Our target is a cation transporter from Rhodospirillales.

Target sequence: MTRTPLIVTHSLSFNGIGVEAATAALAALGGGADIDAESRGTRLIIRYDLHRLRLDDIEKAMVRAGGLPAGGIFEKVRRSWIRFTDDNRLNNAEAPSHGCCNRPPGGK

Starting minibinder: MKSKYLKLFKKVLYYLEQKNFEEVEKLLKEFDVDDDSDESEAVEFVSDAVDEFVNDDFGDDPKYEERFKEIIKILIEDLQ

This is the structural model for those sequences.
């Protein structure tokens, strides 16, 4: 039985890498990421499980396969927002839900 | 041209600084994104980001507001 995945989907651009090479690069991470769709130009719609992978892991895999994260201010701000919101999604998925009556499980 | 996008983002920043998120959503909803430019992609990103932080449970978190304002300032600088 596997953990419930925390899947995010983001649009990311990488120059110098095609869809087949990008797919292989994500497969080399050992699961948890795939390409959901292609978009205009070098843009890929990438899904990944935040319990397993972070944006940095995706970027490193693409660089290893010969791709370069697209430069330019629009892509830079997109990645900055992705990192910020991914952190918060993960933190919130692990937080206790609802009101004052929830408490952590017993232990120390 | 770039000037309509610059005007939009300046208005978005103005209302963000006023904490008037309803007006920010209105500006983005009413803006015509009917071309395929890099600027129109930025508007779509900004609209998605606003929907994410304003309409999710985290819309009251000042960290989201501050980060979003910084992003808008960066876009404005790029377009000038």
């Amino acid at each position: 039985m596997t953990r419930t995945p925390l899947i995010v989907t983001h649009s990311l651009s990488f120059n110098g890498i095609g869809v087949e090479a990008a797919t292989a690069a994500l497969a080399a991470l050992g699961g948890g990421a795939d390409i959901d769709a292609e978009s205009r130009g070098t843009r890929l719609i990438i899904r990944y499980d935040l319990h397993r992978l972070r944006l940095d892991d995706i970027e490193k895999a693409m660089v290893r396969a010969g791709g370069l994260p697209a430069g330019g201010i629009f892509e830079k701000v997109r990645r900055s927002w992705i990192r910020f919101t991914d952190d918060n999604r993960l933190n919130n998925a692990e937080a206790p839900s609802h009101g004052c009556c929830n408490r952590p499980p017993g232990g120390k | 041209m770039k000037s309509k996008y610059l005007k939009l983002f300046k208005k978005v920043l103005y209302y963000l600084e006023q904490k008037n998120f309803e007006e920010v959503e209105k500006l983005l909803k009413e803006f015509d994104v009917d071309d395929d430019s890099d600027e129109s992609e930025a508007v779509e990103f900004v609209s998605d980001a606003v929907d994410e932080f304003v309409n999710d449970d985290f819309g009251d978190d000042p960290k989201y507001e501050e980060r979003f304002k910084e992003i808008i300032k960066i876009l404005i600088e790029d377009l000038q």

Every structure and outcome we discuss is a computed view of the interface, not a laboratory measurement.

## Trial 1: Positions 49 and 53

We begin with p.Ala49Glu and p.Phe53Leu in the binder's third helix, where both original residues rest against target Trp81. Computed binding goes down, so the starting design remains our baseline. The variant cannot be placed reliably. A charge beside the tryptophan ring may be costly, but we cannot separate the substitutions.

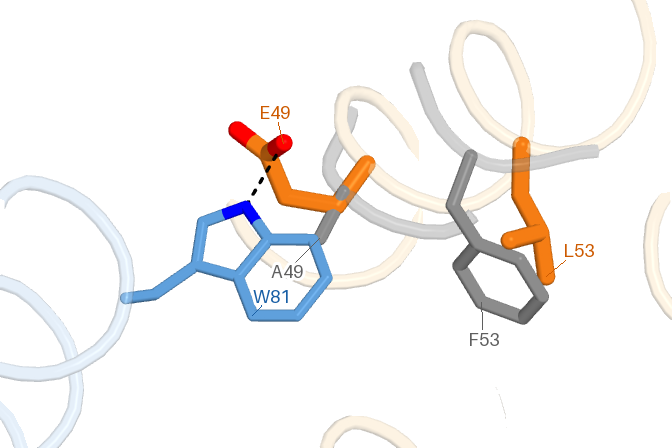
Here are p.Ala49Glu and p.Phe53Leu beside target Trp81, with old side chains gray, new ones orange and target residues blue. Only one of the repeated predictions is pictured each time, with dashes for its possible hydrogen bonds; the text goes by what most predictions agree on, which may be fewer bonds.

## Trial 2: Positions 52, 58 and 67

Next come p.Glu52Gln, p.Phe58His and p.Arg67Met. Binder Glu52 hydrogen-bonds to target Trp81 and pairs with target Arg89, the loop phenylalanine grazes target Asn92, and the fourth-helix arginine lies against target Trp81 and Phe84. Computed binding goes down, leaving the pose uncertain. Losing the salt bridge could contribute.

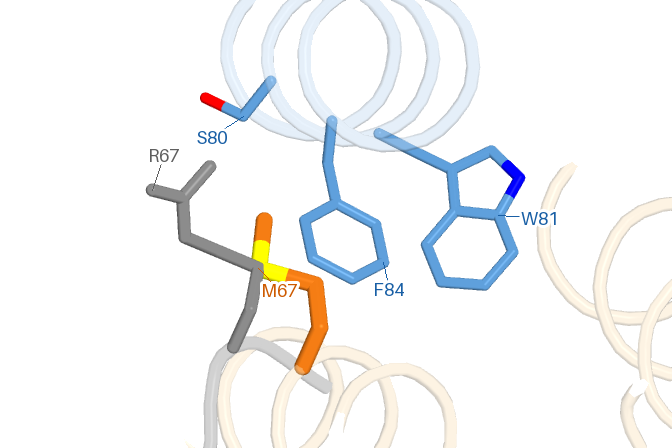
We see p.Arg67Met with target Ser80, Trp81 and Phe84.

## Trial 3: Positions 45 and 64

Now take p.Phe45His and p.Tyr64His. The third-helix phenylalanine covers target Val77, Arg78 and Trp81, while the fourth-helix tyrosine meets target Trp81, Phe84 and Asn88. Computed binding goes down sharply. No dependable pose emerges; perhaps the smaller, more polar rings cover this surface poorly.

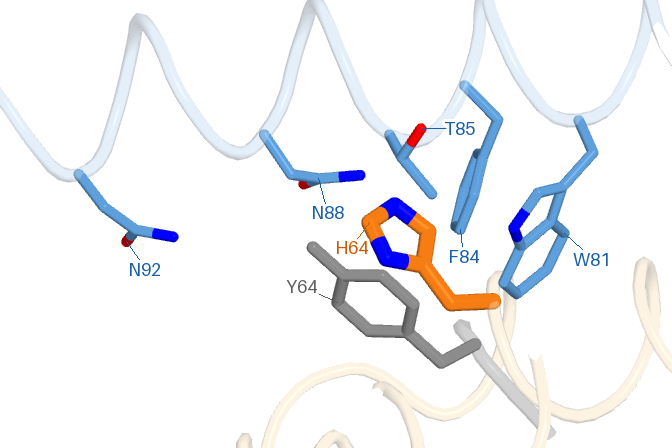
Overlaid on the baseline pose, p.Tyr64His appears near target Trp81, Phe84 and Asn88.

## Trial 4: Positions 36, 64 and 67

This trial combines p.Asp36Gln, in a loop skimming target Arg40, with p.Tyr64Ser and p.Arg67Leu, which replace neighbors of target Trp81 and Phe84. Computed binding holds roughly steady, and we keep the baseline. The glutamine leans on target Arg40, the serine retains only target Phe84, and the leucine touches both aromatics. Binder Phe58 picks up target Asn88, possibly offsetting the missing tyrosine.

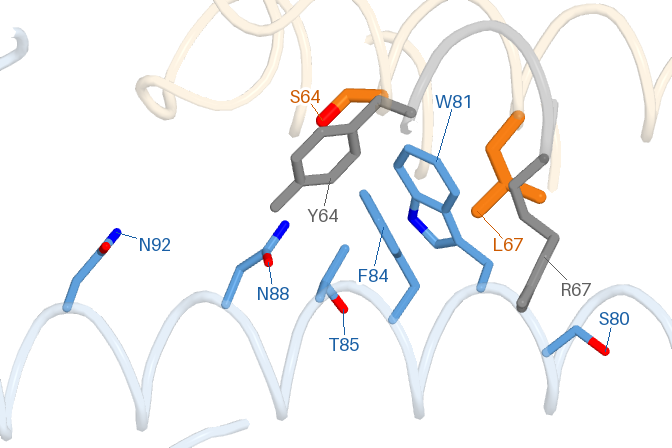
Target Trp81, Phe84 and Asn88 accompany p.Tyr64Ser and p.Arg67Leu.

## Trial 5: Position 45

With p.Phe45Tyr, we add just a hydroxyl to the ring lying across target Val77, Arg78 and Trp81. Computed binding goes down. There is no trustworthy pose to inspect, but the site may lack room or a hydrogen-bond partner for that group.

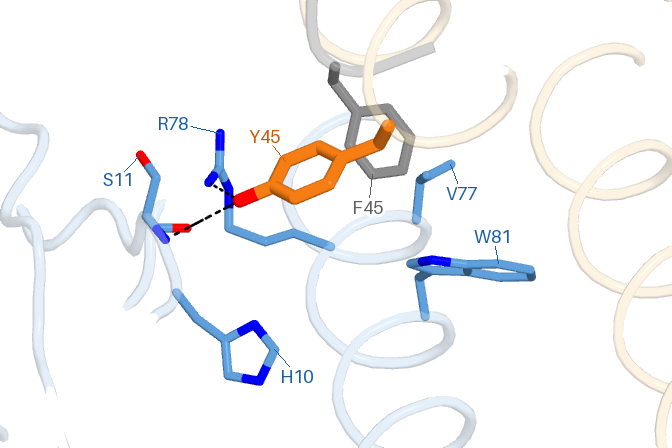
This view shows p.Phe45Tyr among target Val77, Arg78 and Trp81.

## Trial 6: Position 71

In the fourth helix, p.Ile71Val trims a side chain touching target Val77 and Trp81. Computed binding is essentially unchanged, and the substitution is not kept. Valine reaches only target Val77, suggesting that the tryptophan contact is dispensable here.

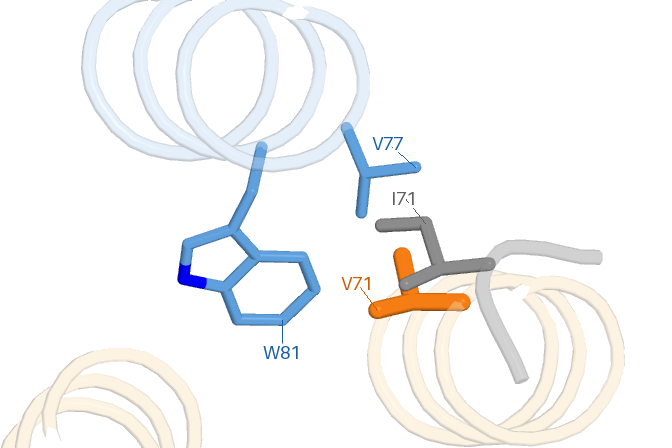
Target Val77 and Trp81 are drawn beside p.Ile71Val.

## Trial 7: Positions 52, 53 and 67

Consider p.Glu52Asp, p.Phe53Trp and p.Arg67Asp. All the original residues contact target Trp81; the glutamate also reaches target Arg89, and the arginine target Phe84. Computed binding goes down a long way, with no reliable placement. Shorter reach, extra bulk or a carboxylate against aromatic rings could each be responsible.

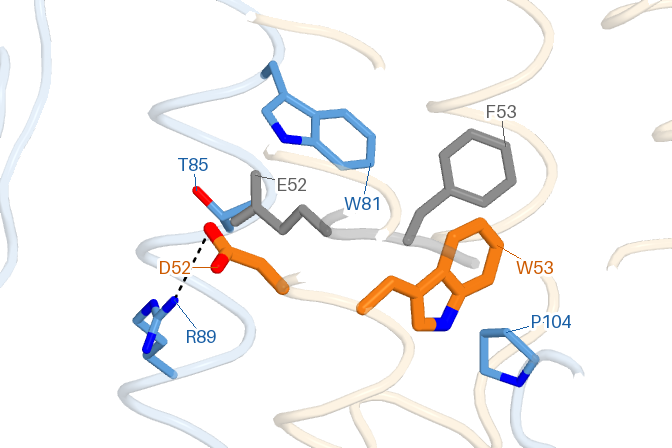
Here p.Glu52Asp and p.Phe53Trp appear with target Trp81, Thr85 and Arg89.

## Trial 8: Positions 45 and 49

We revisit p.Phe45Tyr, now with p.Ala49Ser, changing neighbors of target Trp81 one helical turn apart. Computed binding goes down, and the pose is unresolved. Since the tyrosine is unfavorable alone, we cannot blame the serine.

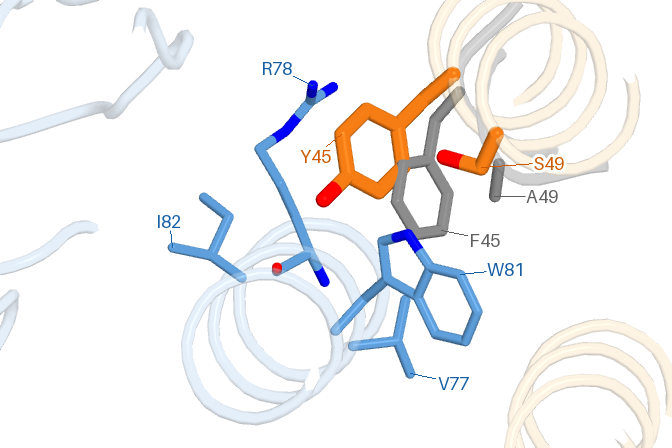
Laid onto the baseline pose, p.Phe45Tyr and p.Ala49Ser face target Val77, Arg78 and Trp81.

## Trial 9: Position 49

What about p.Ala49Phe, which puts a ring where a methyl group meets target Trp81? Computed binding goes down. Without a dependable pose, we can only suspect that a rigid aromatic fits this space poorly.

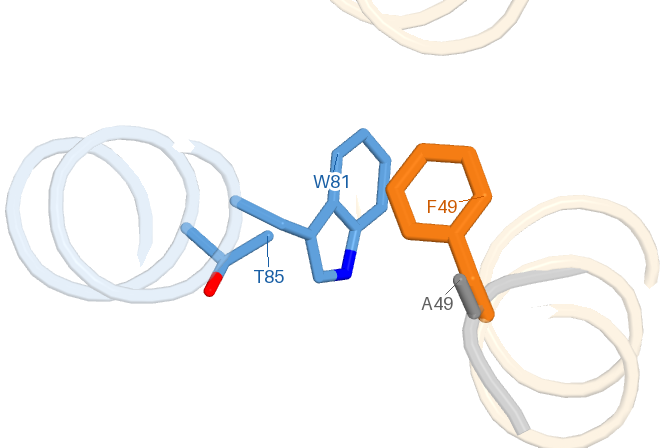
We see p.Ala49Phe superimposed on the baseline pose, with target Trp81 and Thr85.

## Trial 10: Positions 49 and 78

Now p.Ala49Leu, opposite target Trp81, accompanies p.Asp78Met, where the fourth helix meets target Ile73. Computed binding stays about level, so neither is retained. Leucine keeps the tryptophan contact, showing that some bulk can fit, and methionine spans target Ile73 and Phe74. New salt bridges to target Arg43 and Arg78 may balance packing lost by binder Phe68 and Ile74.

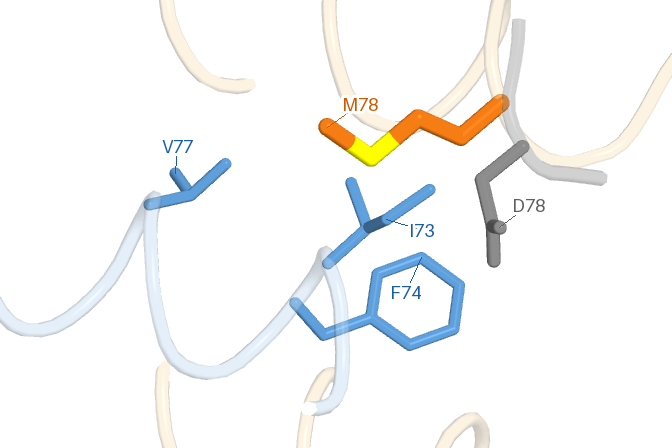
This is p.Asp78Met alongside target Ile73, Phe74 and Val77.

## Trial 11: Positions 38, 49 and 58

Here we have p.Asp38Phe, p.Ala49Tyr and p.Phe58Leu. The original residues respectively touch target Phe74, Trp81 and, faintly, Asn92. Computed binding goes down steeply, and the binder has no convincing placement. The tyrosine may repeat the trouble with a ring at binder position 49, though the other substitutions could contribute.

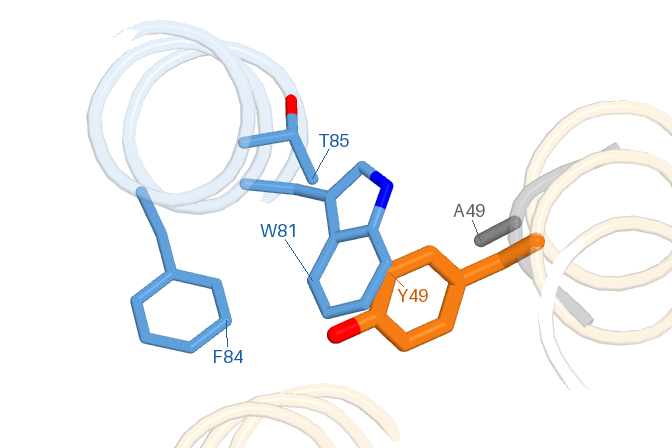
On the baseline pose, p.Ala49Tyr is overlaid near target Trp81, Phe84 and Thr85.

## Trial 12: Positions 42 and 68

The pair p.Ala42Arg and p.Phe68Arg changes a third-helix contact with target Phe74 and a fourth-helix contact with target Trp81. Computed binding goes down. The new contacts are uncertain, but partly burying long, charged side chains is a plausible cost.

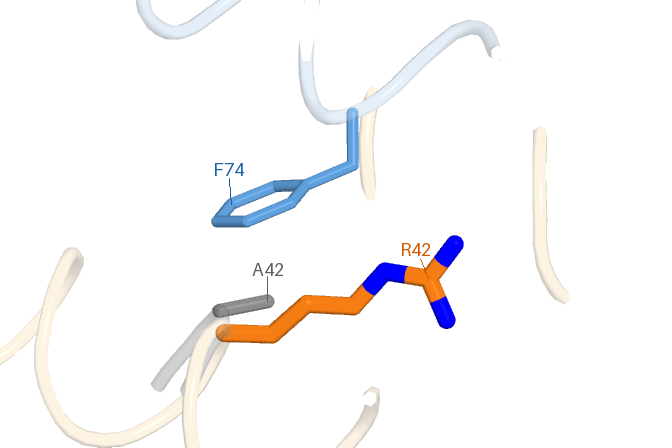
Target Phe74 is shown with p.Ala42Arg.

## Trial 13: Position 68

On its own, p.Phe68His exchanges one ring for another beside target Trp81. Computed binding goes down, with no clear pose. Together with the arginine trial, this suggests a preference for a nonpolar side chain, whether for the interface or the binder's own fold.

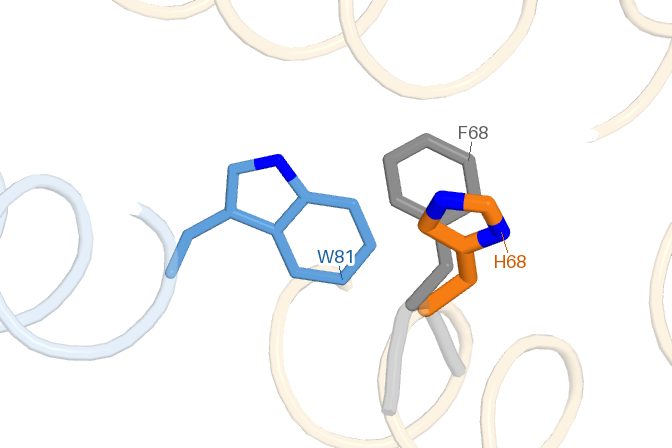
We look at p.Phe68His next to target Trp81.

## Trial 14: Positions 49, 53 and 67

Next are p.Ala49Ser, p.Phe53Ile and p.Arg67Lys. All the outgoing residues lie against target Trp81, and the arginine also meets target Phe84. Computed binding goes up, and this becomes the baseline. Those packing contacts survive, while the serine adds a hydrogen bond to target Trp81 and the lysine adds one to target Ser80. Gaining polar partners without sacrificing packing probably helps, although no single substitution can claim the credit.

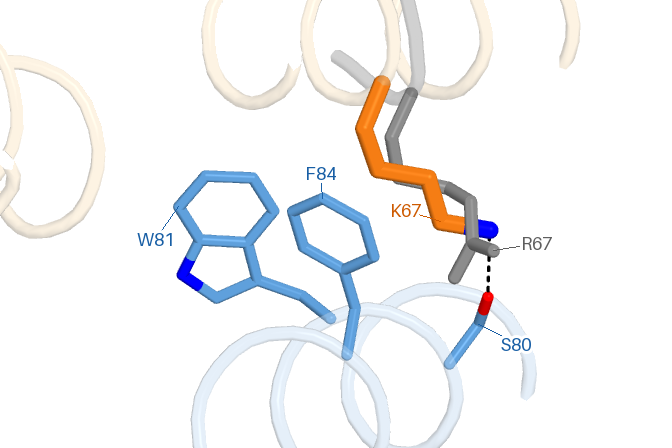
Here is p.Arg67Lys with target Ser80, Trp81 and Phe84.

## Trial 15: Positions 36, 38 and 56

We turn to p.Asp36Gly, p.Asp38Glu and p.Asp56Gly. In this baseline, the aspartates respectively form a salt bridge with target Arg40, touch target Phe74 and brush target Arg103. Computed binding hardly moves, and the baseline stands. The glutamate keeps target Phe74, while neither loop glycine makes lasting contact. Target Arg40 also loses binder Glu44 but pairs with binder Asp34, which may compensate.

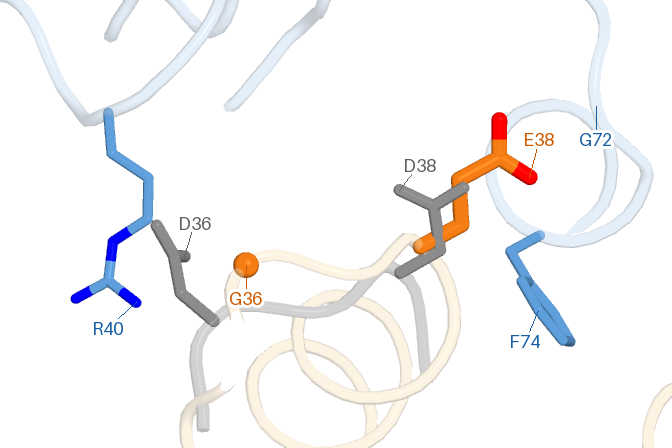
Target Arg40 and Phe74 appear with p.Asp36Gly and p.Asp38Glu.

## Trial 16: Position 64

The substitution p.Tyr64Lys replaces a ring that now spans target Trp81, Phe84, Thr85 and Asn88. Computed binding goes up, and we carry the lysine forward. It touches only target Phe84, but binder Phe58 gains packing against target Phe84 and Asn88, and binder Asp61 also reaches target Phe84. Binder Lys63 and Leu75 give up some contacts. Perhaps a slimmer, flexible side chain lets the neighboring loop settle against the target helix.

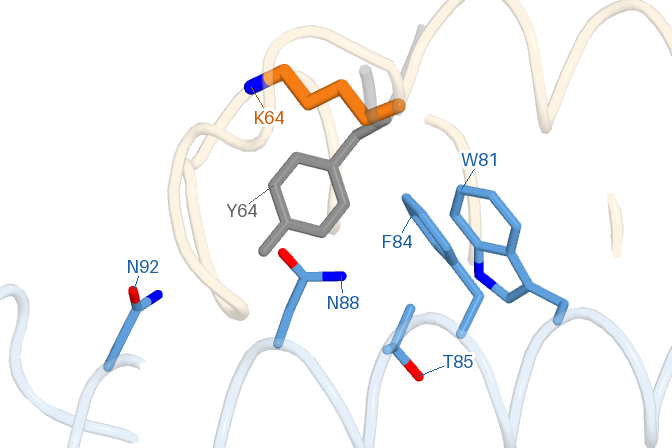
This view places p.Tyr64Lys among target Trp81, Phe84, Thr85 and Asn88.

## Trial 17: Positions 55 and 58

Take p.Asn55Gln with p.Phe58His. The third-helix asparagine has no persistent target partner, whereas the phenylalanine now nestles among target Trp81, Phe84, Thr85, Asn88 and Arg89, with a backbone hydrogen bond to target Asn92. Computed binding goes down markedly. Neither new residue holds a target contact, binder Asp61 loses packing, and binder Glu52 loses its hydrogen bond to target Trp81. Release of the loop may contribute in this combination.

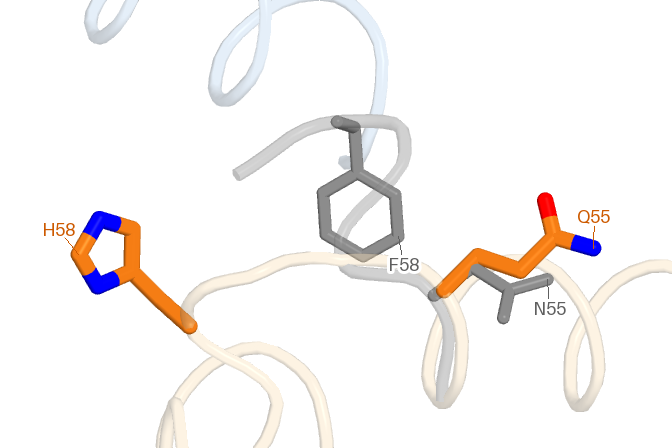
We see p.Phe58His and p.Asn55Gln, with the old binder laid onto the new pose and no target residue near enough to draw.

## Trial 18: Positions 42 and 58

From the same baseline, p.Phe58His replaces that same loop ring, while p.Ala42Met lengthens a side chain touching target Phe74. Computed binding goes up, and both substitutions join the baseline. The pose shifts, with methionine against target Phe74 and histidine against target Asn92. Binder Glu41 gains a salt bridge to target Arg78 and binder Lys64 reaches target Trp81, although other contacts lapse, including binder Phe45 with target Val77. The longer nonpolar side chain may support an arrangement that accommodates histidine, but methionine is never tested alone.

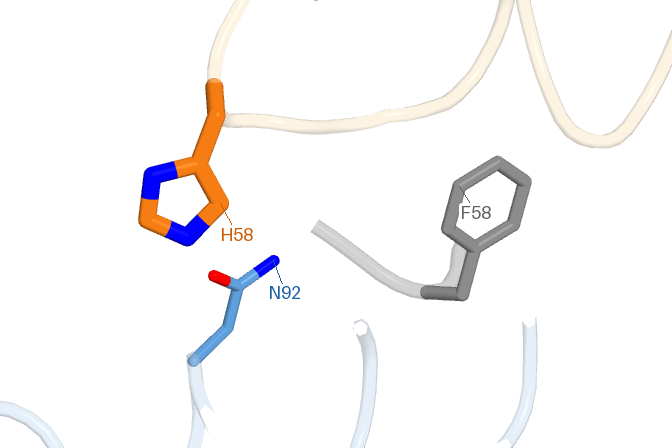
With the old binder laid onto the new pose, p.Phe58His appears beside target Asn92.

## Trial 19: Positions 63, 71 and 78

Along the fourth helix come p.Lys63Gln, p.Ile71Ser and p.Asp78Ile. The lysine grazes target Phe84, the isoleucine meets target Val77 and Trp81, and the aspartate touches target Ile73. Computed binding goes up, and all are kept. In another shifted pose, the glutamine and serine only skim target Phe84 and Val77, respectively, while the new isoleucine covers target Ile73 and Phe74. Binder Phe45 regains target Val77, and binder Lys64 hydrogen-bonds to target Asn88. Replacing a charge with hydrocarbon beside a nonpolar patch is a plausible explanation, though the trial does not isolate it.

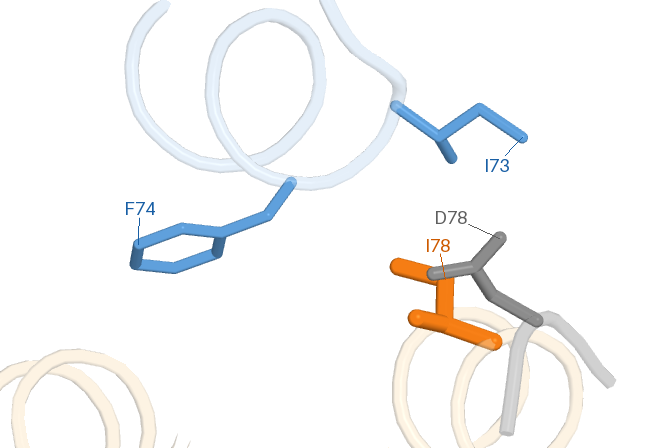
Target Ile73 and Phe74 are drawn with p.Asp78Ile.

## What the predictions favor

Trial 19 gives our best design, with computed binding far above the start. It carries p.Ala42Met, p.Ala49Ser, p.Phe53Ile, p.Phe58His, p.Lys63Gln, p.Tyr64Lys, p.Arg67Lys, p.Ile71Ser and p.Asp78Ile.

Final sequence: MKSKYLKLFKKVLYYLEQKNFEEVEKLLKEFDVDDDSDESEMVEFVSDSVDEIVNDDHGDDPQKEEKFKESIKILIEILQ

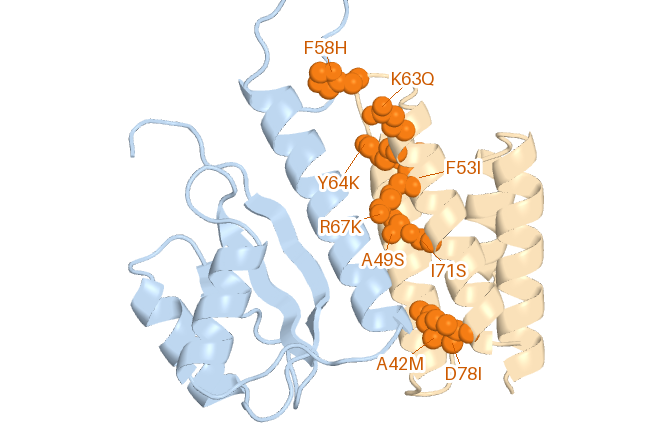
The whole complex shows the target in pale blue and the binder in pale orange, with side chains that differ from the start as orange spheres.

So what does this target want? The predictions favor surrounding target Trp81 with nonpolar binder residues, here Phe45, Ile53 and Phe68, plus a small hydrogen-bonding Ser49. They favor lysines at binder positions 64 and 67, which lie against target Trp81 and Phe84 while hydrogen-bonding to target Asn88 and Ser80, respectively. Of the retained substitutions, only p.Tyr64Lys is tested alone.

Around target Ile73 and Phe74, the favored design offers hydrophobic side chains through binder Met42, Leu75 and Ile78. Acidic residues complete the interface: binder Asp36, Asp38 and Glu41 engage the group of target Arg40, Arg43 and Arg78, and binder Glu52 pairs with target Arg89.

As for what to avoid in the binder, the predictions most clearly disfavor tyrosine at position 45, phenylalanine at 49 and histidine at 68. Combined substitutions also caution against acids at 49 or 67 and arginine at 42 or 68. Histidine at 58 appears in both gains and losses, so judge it together with the rest of the interface.